# Building a minibinder against a Bacteroidales Ig-like domain

The binder covered a surface made of an exposed strand edge, a short helix near the target's N-terminus, and neighbouring loops. The target was a bacterial Ig-like domain-containing protein from Bacteroidales, possibly just one domain of it, and the binder was a 63-residue miniprotein.

Target sequence: MLETYINSLDIRMELEDSIFSMYPDTLHMNIINNSDYKLLTGSRYSMKYFESGIWKSISQLENTIWADVEIPVDPQSSRGSDAILFIRNLKPGRYRIEKEFSIVIPTIKRSPNNIRITLSDEFILK

Starting binder: MSEVEKMLEQLPEEIAEILKEKAEELAAGEEVHFNFGDKEAGKLAGLKIKFLEMLVEELEEEE

At the start, the binder's strand paired with target Asn114 to Thr118. Its first and third helices met target Leu2 and Tyr5, and the third ran on past target Tyr37 and Thr107. Throughout, residues belong to the binder unless marked as the target's.

All structures and effects described here were computed, not measured, with each outcome resting on a model's assessment of the interface. A script chose the replacements, and each variant was compared with the best design so far.

## 1. L8A+A28E+F51L

Predicted affinity was essentially unchanged, so the starting design stayed. Positions 8 and 28 made little or no contact before or after. In the third helix, Leu51 lost the contact Phe51 had made with target Leu2, while Leu44 picked up target Ile6. The aromatic ring may have been dispensable, or gains elsewhere may have offset its loss.

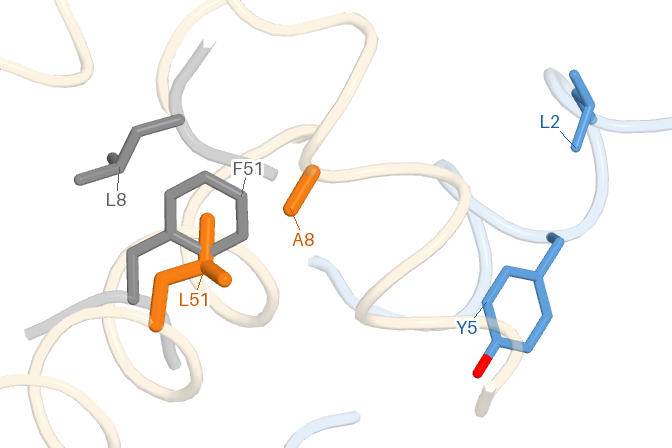
F51L and L8A are shown near target Leu2 and Tyr5, with old side chains gray, new ones orange and target residues blue. Throughout, dashed lines are the polar contacts of just the one model drawn; a bond that most other predictions lack is treated as absent in the text.

## 2. I49L+K50R+F51I

This third-helix variant was predicted to bind more tightly and became the best design so far. Arg50 kept lysine's contacts with target Tyr5 and Leu9, adding a salt bridge to target Asp36 and hydrogen bonds to target Tyr37. Arginine's broad, donor-rich tip plausibly explained the gain, although it was not tested alone. Leu49 still lay against target Tyr37 and Ile103, whereas Ile51 lost touch with target Leu2.

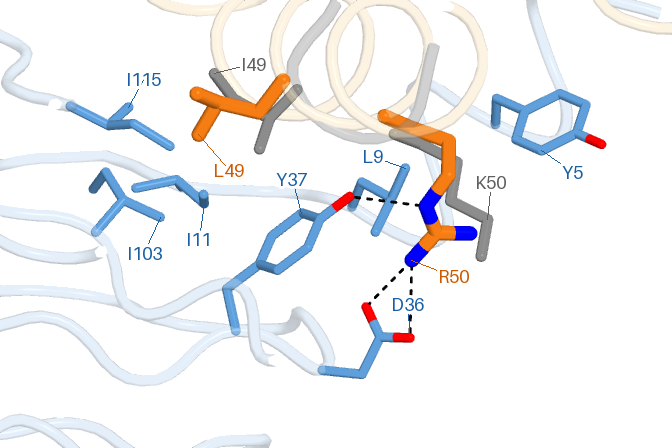
I49L and K50R are shown with target Tyr5, Leu9, Asp36, Tyr37 and Ile103.

## 3. L47F+L49K+R50E

Predicted affinity was far lower, and the model could not place the binder reliably. Glu50 would bring a negative charge toward target Asp36, and Lys49 would put a charge against target Tyr37 and Ile103. Phe47 might also crowd the target's helix. Any of these could have contributed.

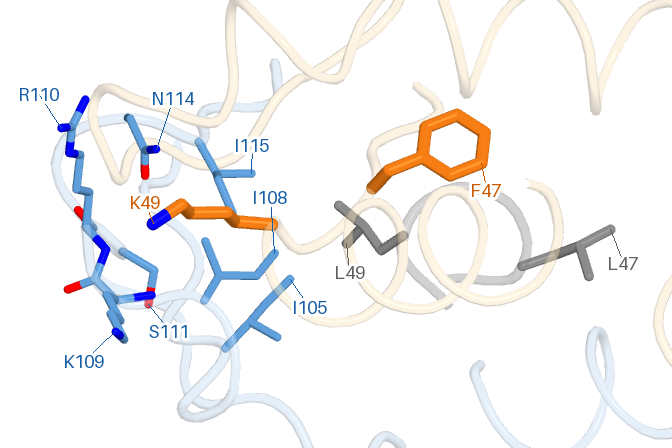
L47F and L49K are overlaid on the earlier design's pose, with target Ile105, Ile108 and Ile115.

## 4. E3F+F34T

The variant was predicted to bind far more weakly, with no dependable bound structure. Phenylalanine could not reproduce the hydrogen bond from Glu3, in the first helix, to target Tyr5. Threonine could in principle keep the strand's backbone pairing, but would offer target Ile117 much less nonpolar surface than Phe34 had.

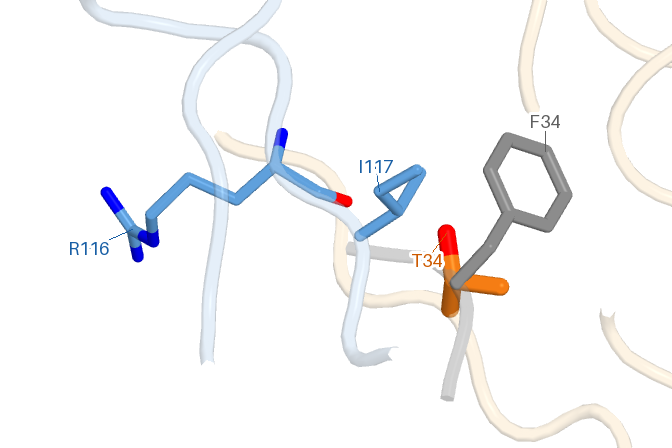
F34T is overlaid on the earlier design's pose beside target Arg116 and Ile117.

## 5. Q10E+G37K

Predicted affinity was higher, and both replacements were carried forward. Glu10 stayed against target Leu2 and added a hydrogen bond to its backbone, where a carboxylate makes a good acceptor. In the loop after the strand, Lys37 made the same backbone bonds to target Arg96 and Ser120 as glycine had. Val32 also regained target Ile115, so the benefit may have been spread across the interface.

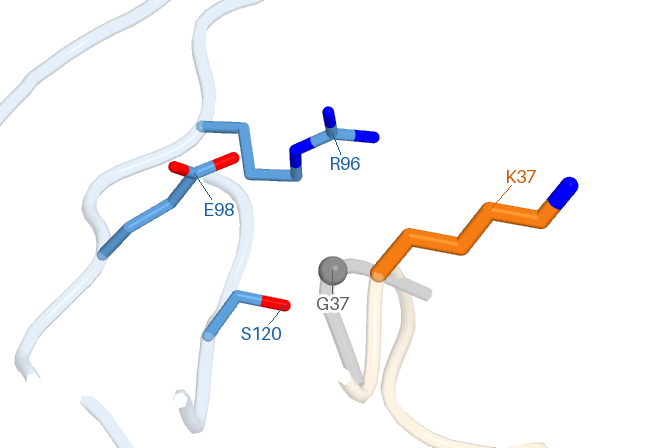
G37K is shown with target Arg96, Glu98 and Ser120.

## 6. K48H+L52V

These third-helix replacements gave a far lower predicted affinity and left the binding arrangement uncertain. Lys48 had made no lasting target contact, but Leu52 had rested against target Ile115. Valine is shorter and less suited to helices, so it may have left a gap or unsettled the fold. A contribution from His48 could not be excluded.

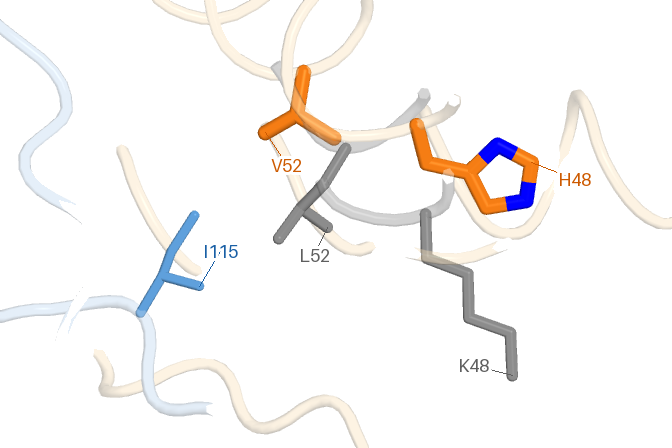
K48H and L52V are shown with target Ile115.

## 7. E10A+E31D+L47Y

The model predicted much weaker binding. Ala10 lost the hydrogen bond to target Leu2 and only grazed that residue. Just before the strand, the shorter Asp31 lost the salt bridge to target Arg116, suggesting that reach mattered as well as charge. Tyr47 kept leucine's partners, target Leu2, Tyr5 and Ile6, but several first-helix contacts disappeared.

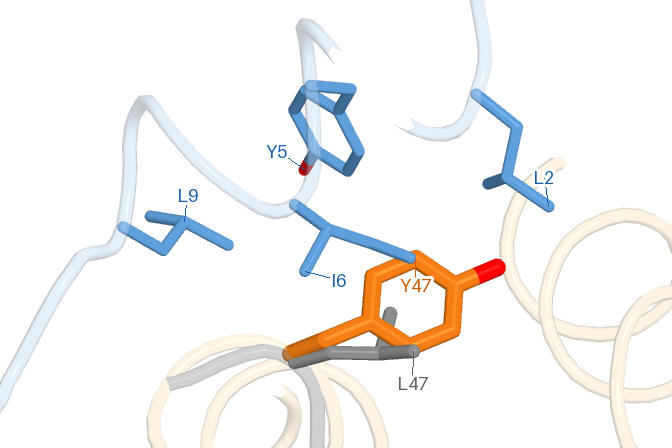
L47Y is shown among target Leu2, Tyr5, Ile6 and Leu9.

## 8. M7Y+K43V+E53D

Predicted affinity fell sharply. Met7 had nestled among target Met1, Leu2 and Tyr5, whereas the stiffer Tyr7 made no stable contact, and neighbouring Glu3 and Leu11 also let go. Val43 lost only a marginal contact with target Ile6. Asp53 preserved the hydrogen bonds to target Tyr37 and Thr107, making the first helix the likelier source of the loss.

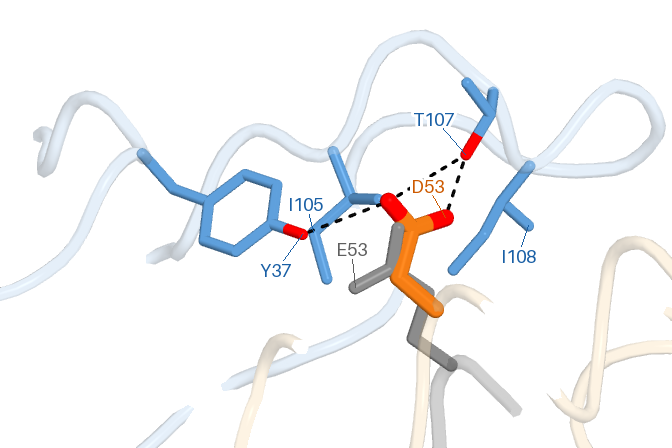
E53D is shown with target Tyr37, Ile105, Thr107 and Ile108.

## 9. G29Y+V32W+N35T

This variant was predicted to bind far more weakly, and no trustworthy complex emerged. Val32 had paired with the backbone of target Asn114 and Arg116 while touching target Ile115, a spot where tryptophan may have been too bulky. Tyr29 could have strained a loop whose glycine had bonded to target Asn114. The effect of replacing Asn35, beside target Thr118, was unclear.

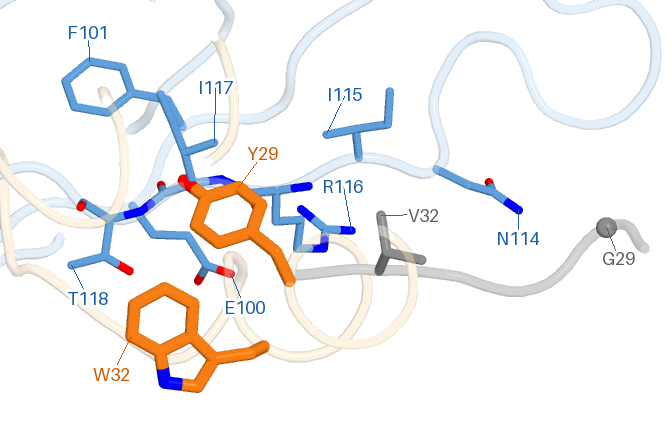
V32W and G29Y are overlaid on the earlier design's pose along target Asn114 to Thr118.

## 10. E30S+E53S+E60W

Replacing these glutamates made predicted affinity much lower. Ser30 lost a backbone hydrogen bond to target Asn114, and the short Ser53 held target Thr107 but lost target Tyr37 and Ile105. Near the end of the third helix, Trp60 leaned on target Ile108 and Arg110, giving up hydrogen bonds to the backbone of target Lys109 and Arg110. Added bulk apparently did not make up for the lost polar contacts.

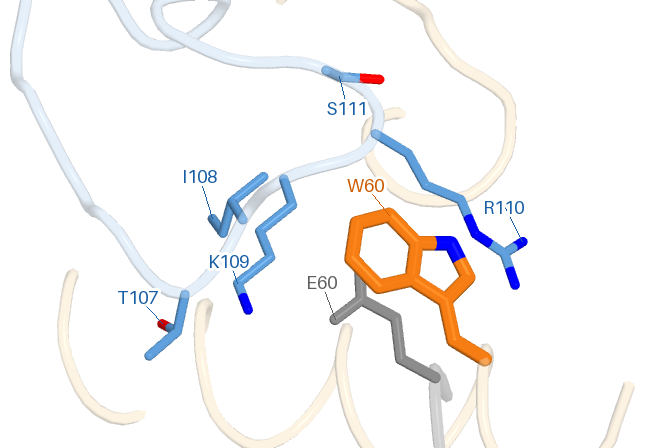
E60W is shown beside the target loop from Thr107 to Ser111.

## 11. L11E+E53M+E60Y

Binding was predicted to be far weaker. Glu11 lost leucine's hydrophobic contact with target Leu2. Met53 lay against target Tyr37 and Ile105 but formed neither of glutamate's hydrogen bonds. Tyr60, like tryptophan before it, traded bonds to the target's backbone for contact with target Ile108 and Arg110. This loop seemed to suit hydrogen-bond acceptors, though the change at position 11 blurred that reading.

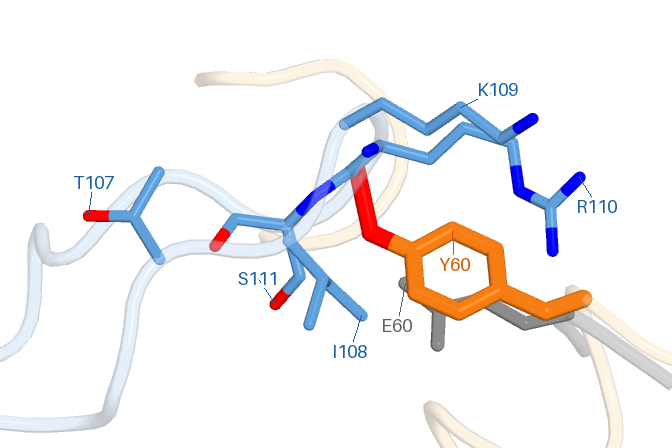
E60Y is shown with target Thr107, Ile108, Lys109, Arg110 and Ser111.

## 12. K37P+K39I+L52K

Predicted affinity dropped steeply, and the binder's position could not be established. Proline restricts the backbone and lacks an amide hydrogen, which may have disturbed the bonds from position 37 to target Arg96 and Ser120. Ile39 could not keep lysine's salt bridge to target Asp121, and Lys52 would bring a charge against the nonpolar target Ile115.

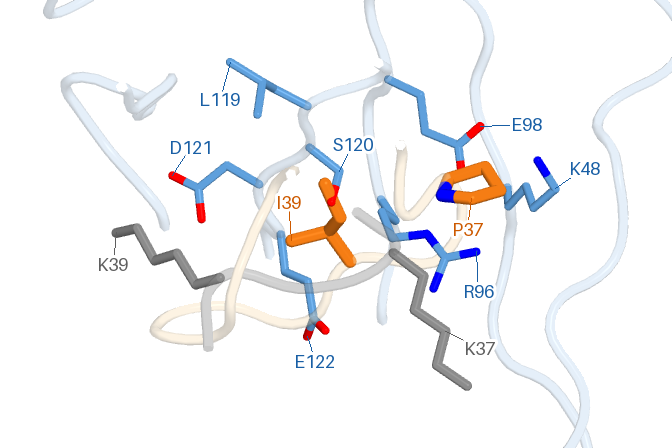
K37P and K39I are overlaid on the earlier design's pose near target Arg96, Ser120 and Asp121.

## 13. I15T+G42A+E63Q

The variant was predicted to bind more tightly and became the best design so far. Positions 15 and 63 had no persistent target contact before or after. Ala42 brushed target Leu119 as well as the target Ile11 that glycine had grazed, while some backbone hydrogen bonds elsewhere disappeared. These contacts did not explain the gain, though alanine may have steadied the third helix.

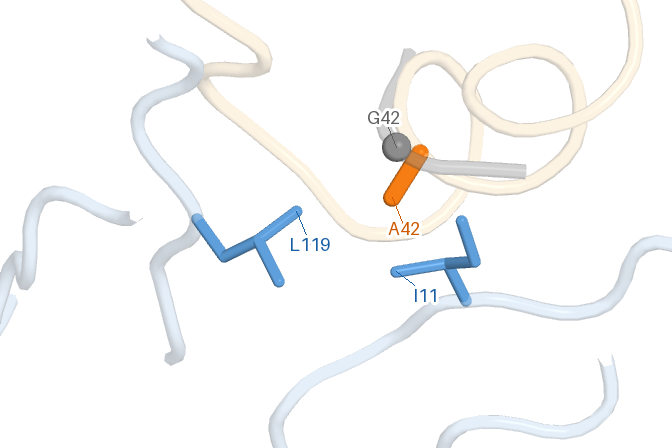
G42A is shown near target Ile11 and Leu119.

## 14. F34Y+F36Q+A45L

Predicted affinity was much lower, although strand pairing survived. Tyr34 touched target Ile115 and Ile117, and Gln36 still met target Ile117 and Leu119 but lost a backbone bond to target Ser120. Both put polar groups on a hydrophobic surface, which was probably costly. The larger Leu45 made only a glancing contact, with target Ile117 instead of target Ile11.

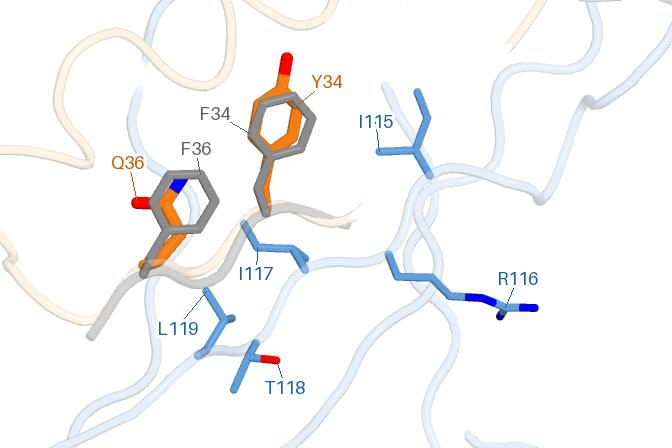
F36Q and F34Y are shown along target Ile115 to Leu119.

## 15. F34W+R50Y+E53R

This combination was predicted to bind far more weakly. Trp34 lost target Ile117 and the backbone pairing with target Thr118. Tyr50 kept only target Tyr5, giving up arginine's salt bridge and hydrogen bonds, while Arg53 kept only target Ile105. The polar network around target Asp36, Tyr37 and Thr107 had thus largely come apart, a likely part of the loss.

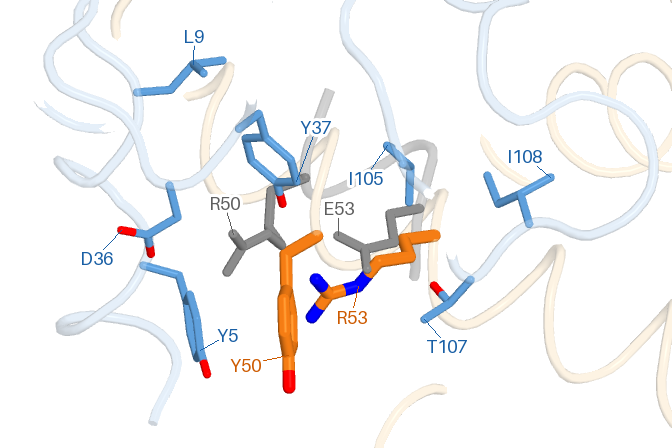
E53R and R50Y are shown with target Tyr5, Asp36, Tyr37, Ile105 and Thr107.

## 16. K6E+F34W

Predicted affinity was lower, and neither replacement was kept. Glu6 still touched target Met1, and this time Trp34 retained all of phenylalanine's contacts. Val32 lost target Ile115, perhaps displaced by the larger ring, but the charge reversal could also have mattered. The milder drop suggested that tryptophan alone did not account for the previous variant's loss.

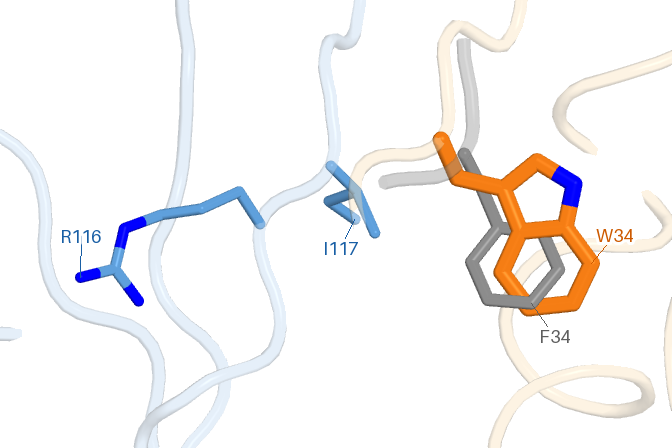
F34W is shown beside target Arg116 and Ile117.

## What this target wants from a binder

The best design overall was variant 13, which carried Q10E+I15T+G37K+G42A+I49L+K50R+F51I+E63Q. It was predicted to bind far more tightly than the start, with a confidently modelled interface.

Final binder: MSEVEKMLEELPEETAEILKEKAEELAAGEEVHFNFKDKEAAKLAGLKLRILEMLVEELEEEQ

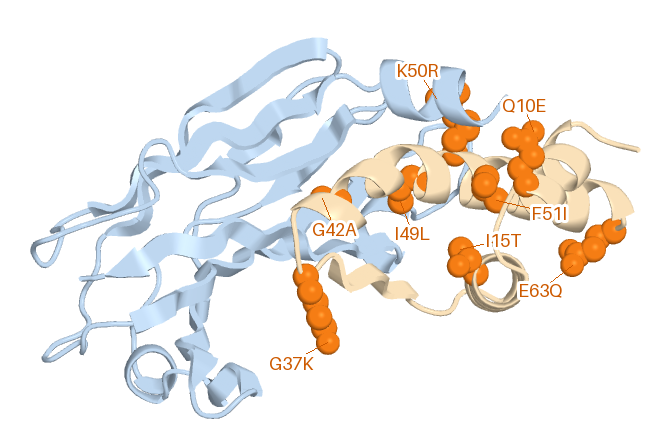
The final complex is shown with the target pale blue, the binder pale orange, and side chains that differ from the start as orange spheres.

Because replacements came in groups, each positional preference remained an inference. The predictions favored a strand paired with the target's edge, with compact Val32 against target Ile115 and phenylalanines at 34 and 36 over target Ile117 and Leu119. They also favored flexible, nonpolar Met7, Leu11 and Leu47 around the target's N-terminal helix, and Leu49 against target Tyr37 and Ile103.

Around these patches, the predictions favored long charged side chains: Arg50 for target Asp36 and Tyr37, Glu31 for target Arg116, Lys39 for target Asp121, and Glu53 for target Tyr37 and Thr107. They argued against polar groups on the hydrophobic patches, shrinking or charging Leu52, larger aromatics at 7, 32, 34, 47 or 60, and proline at 37.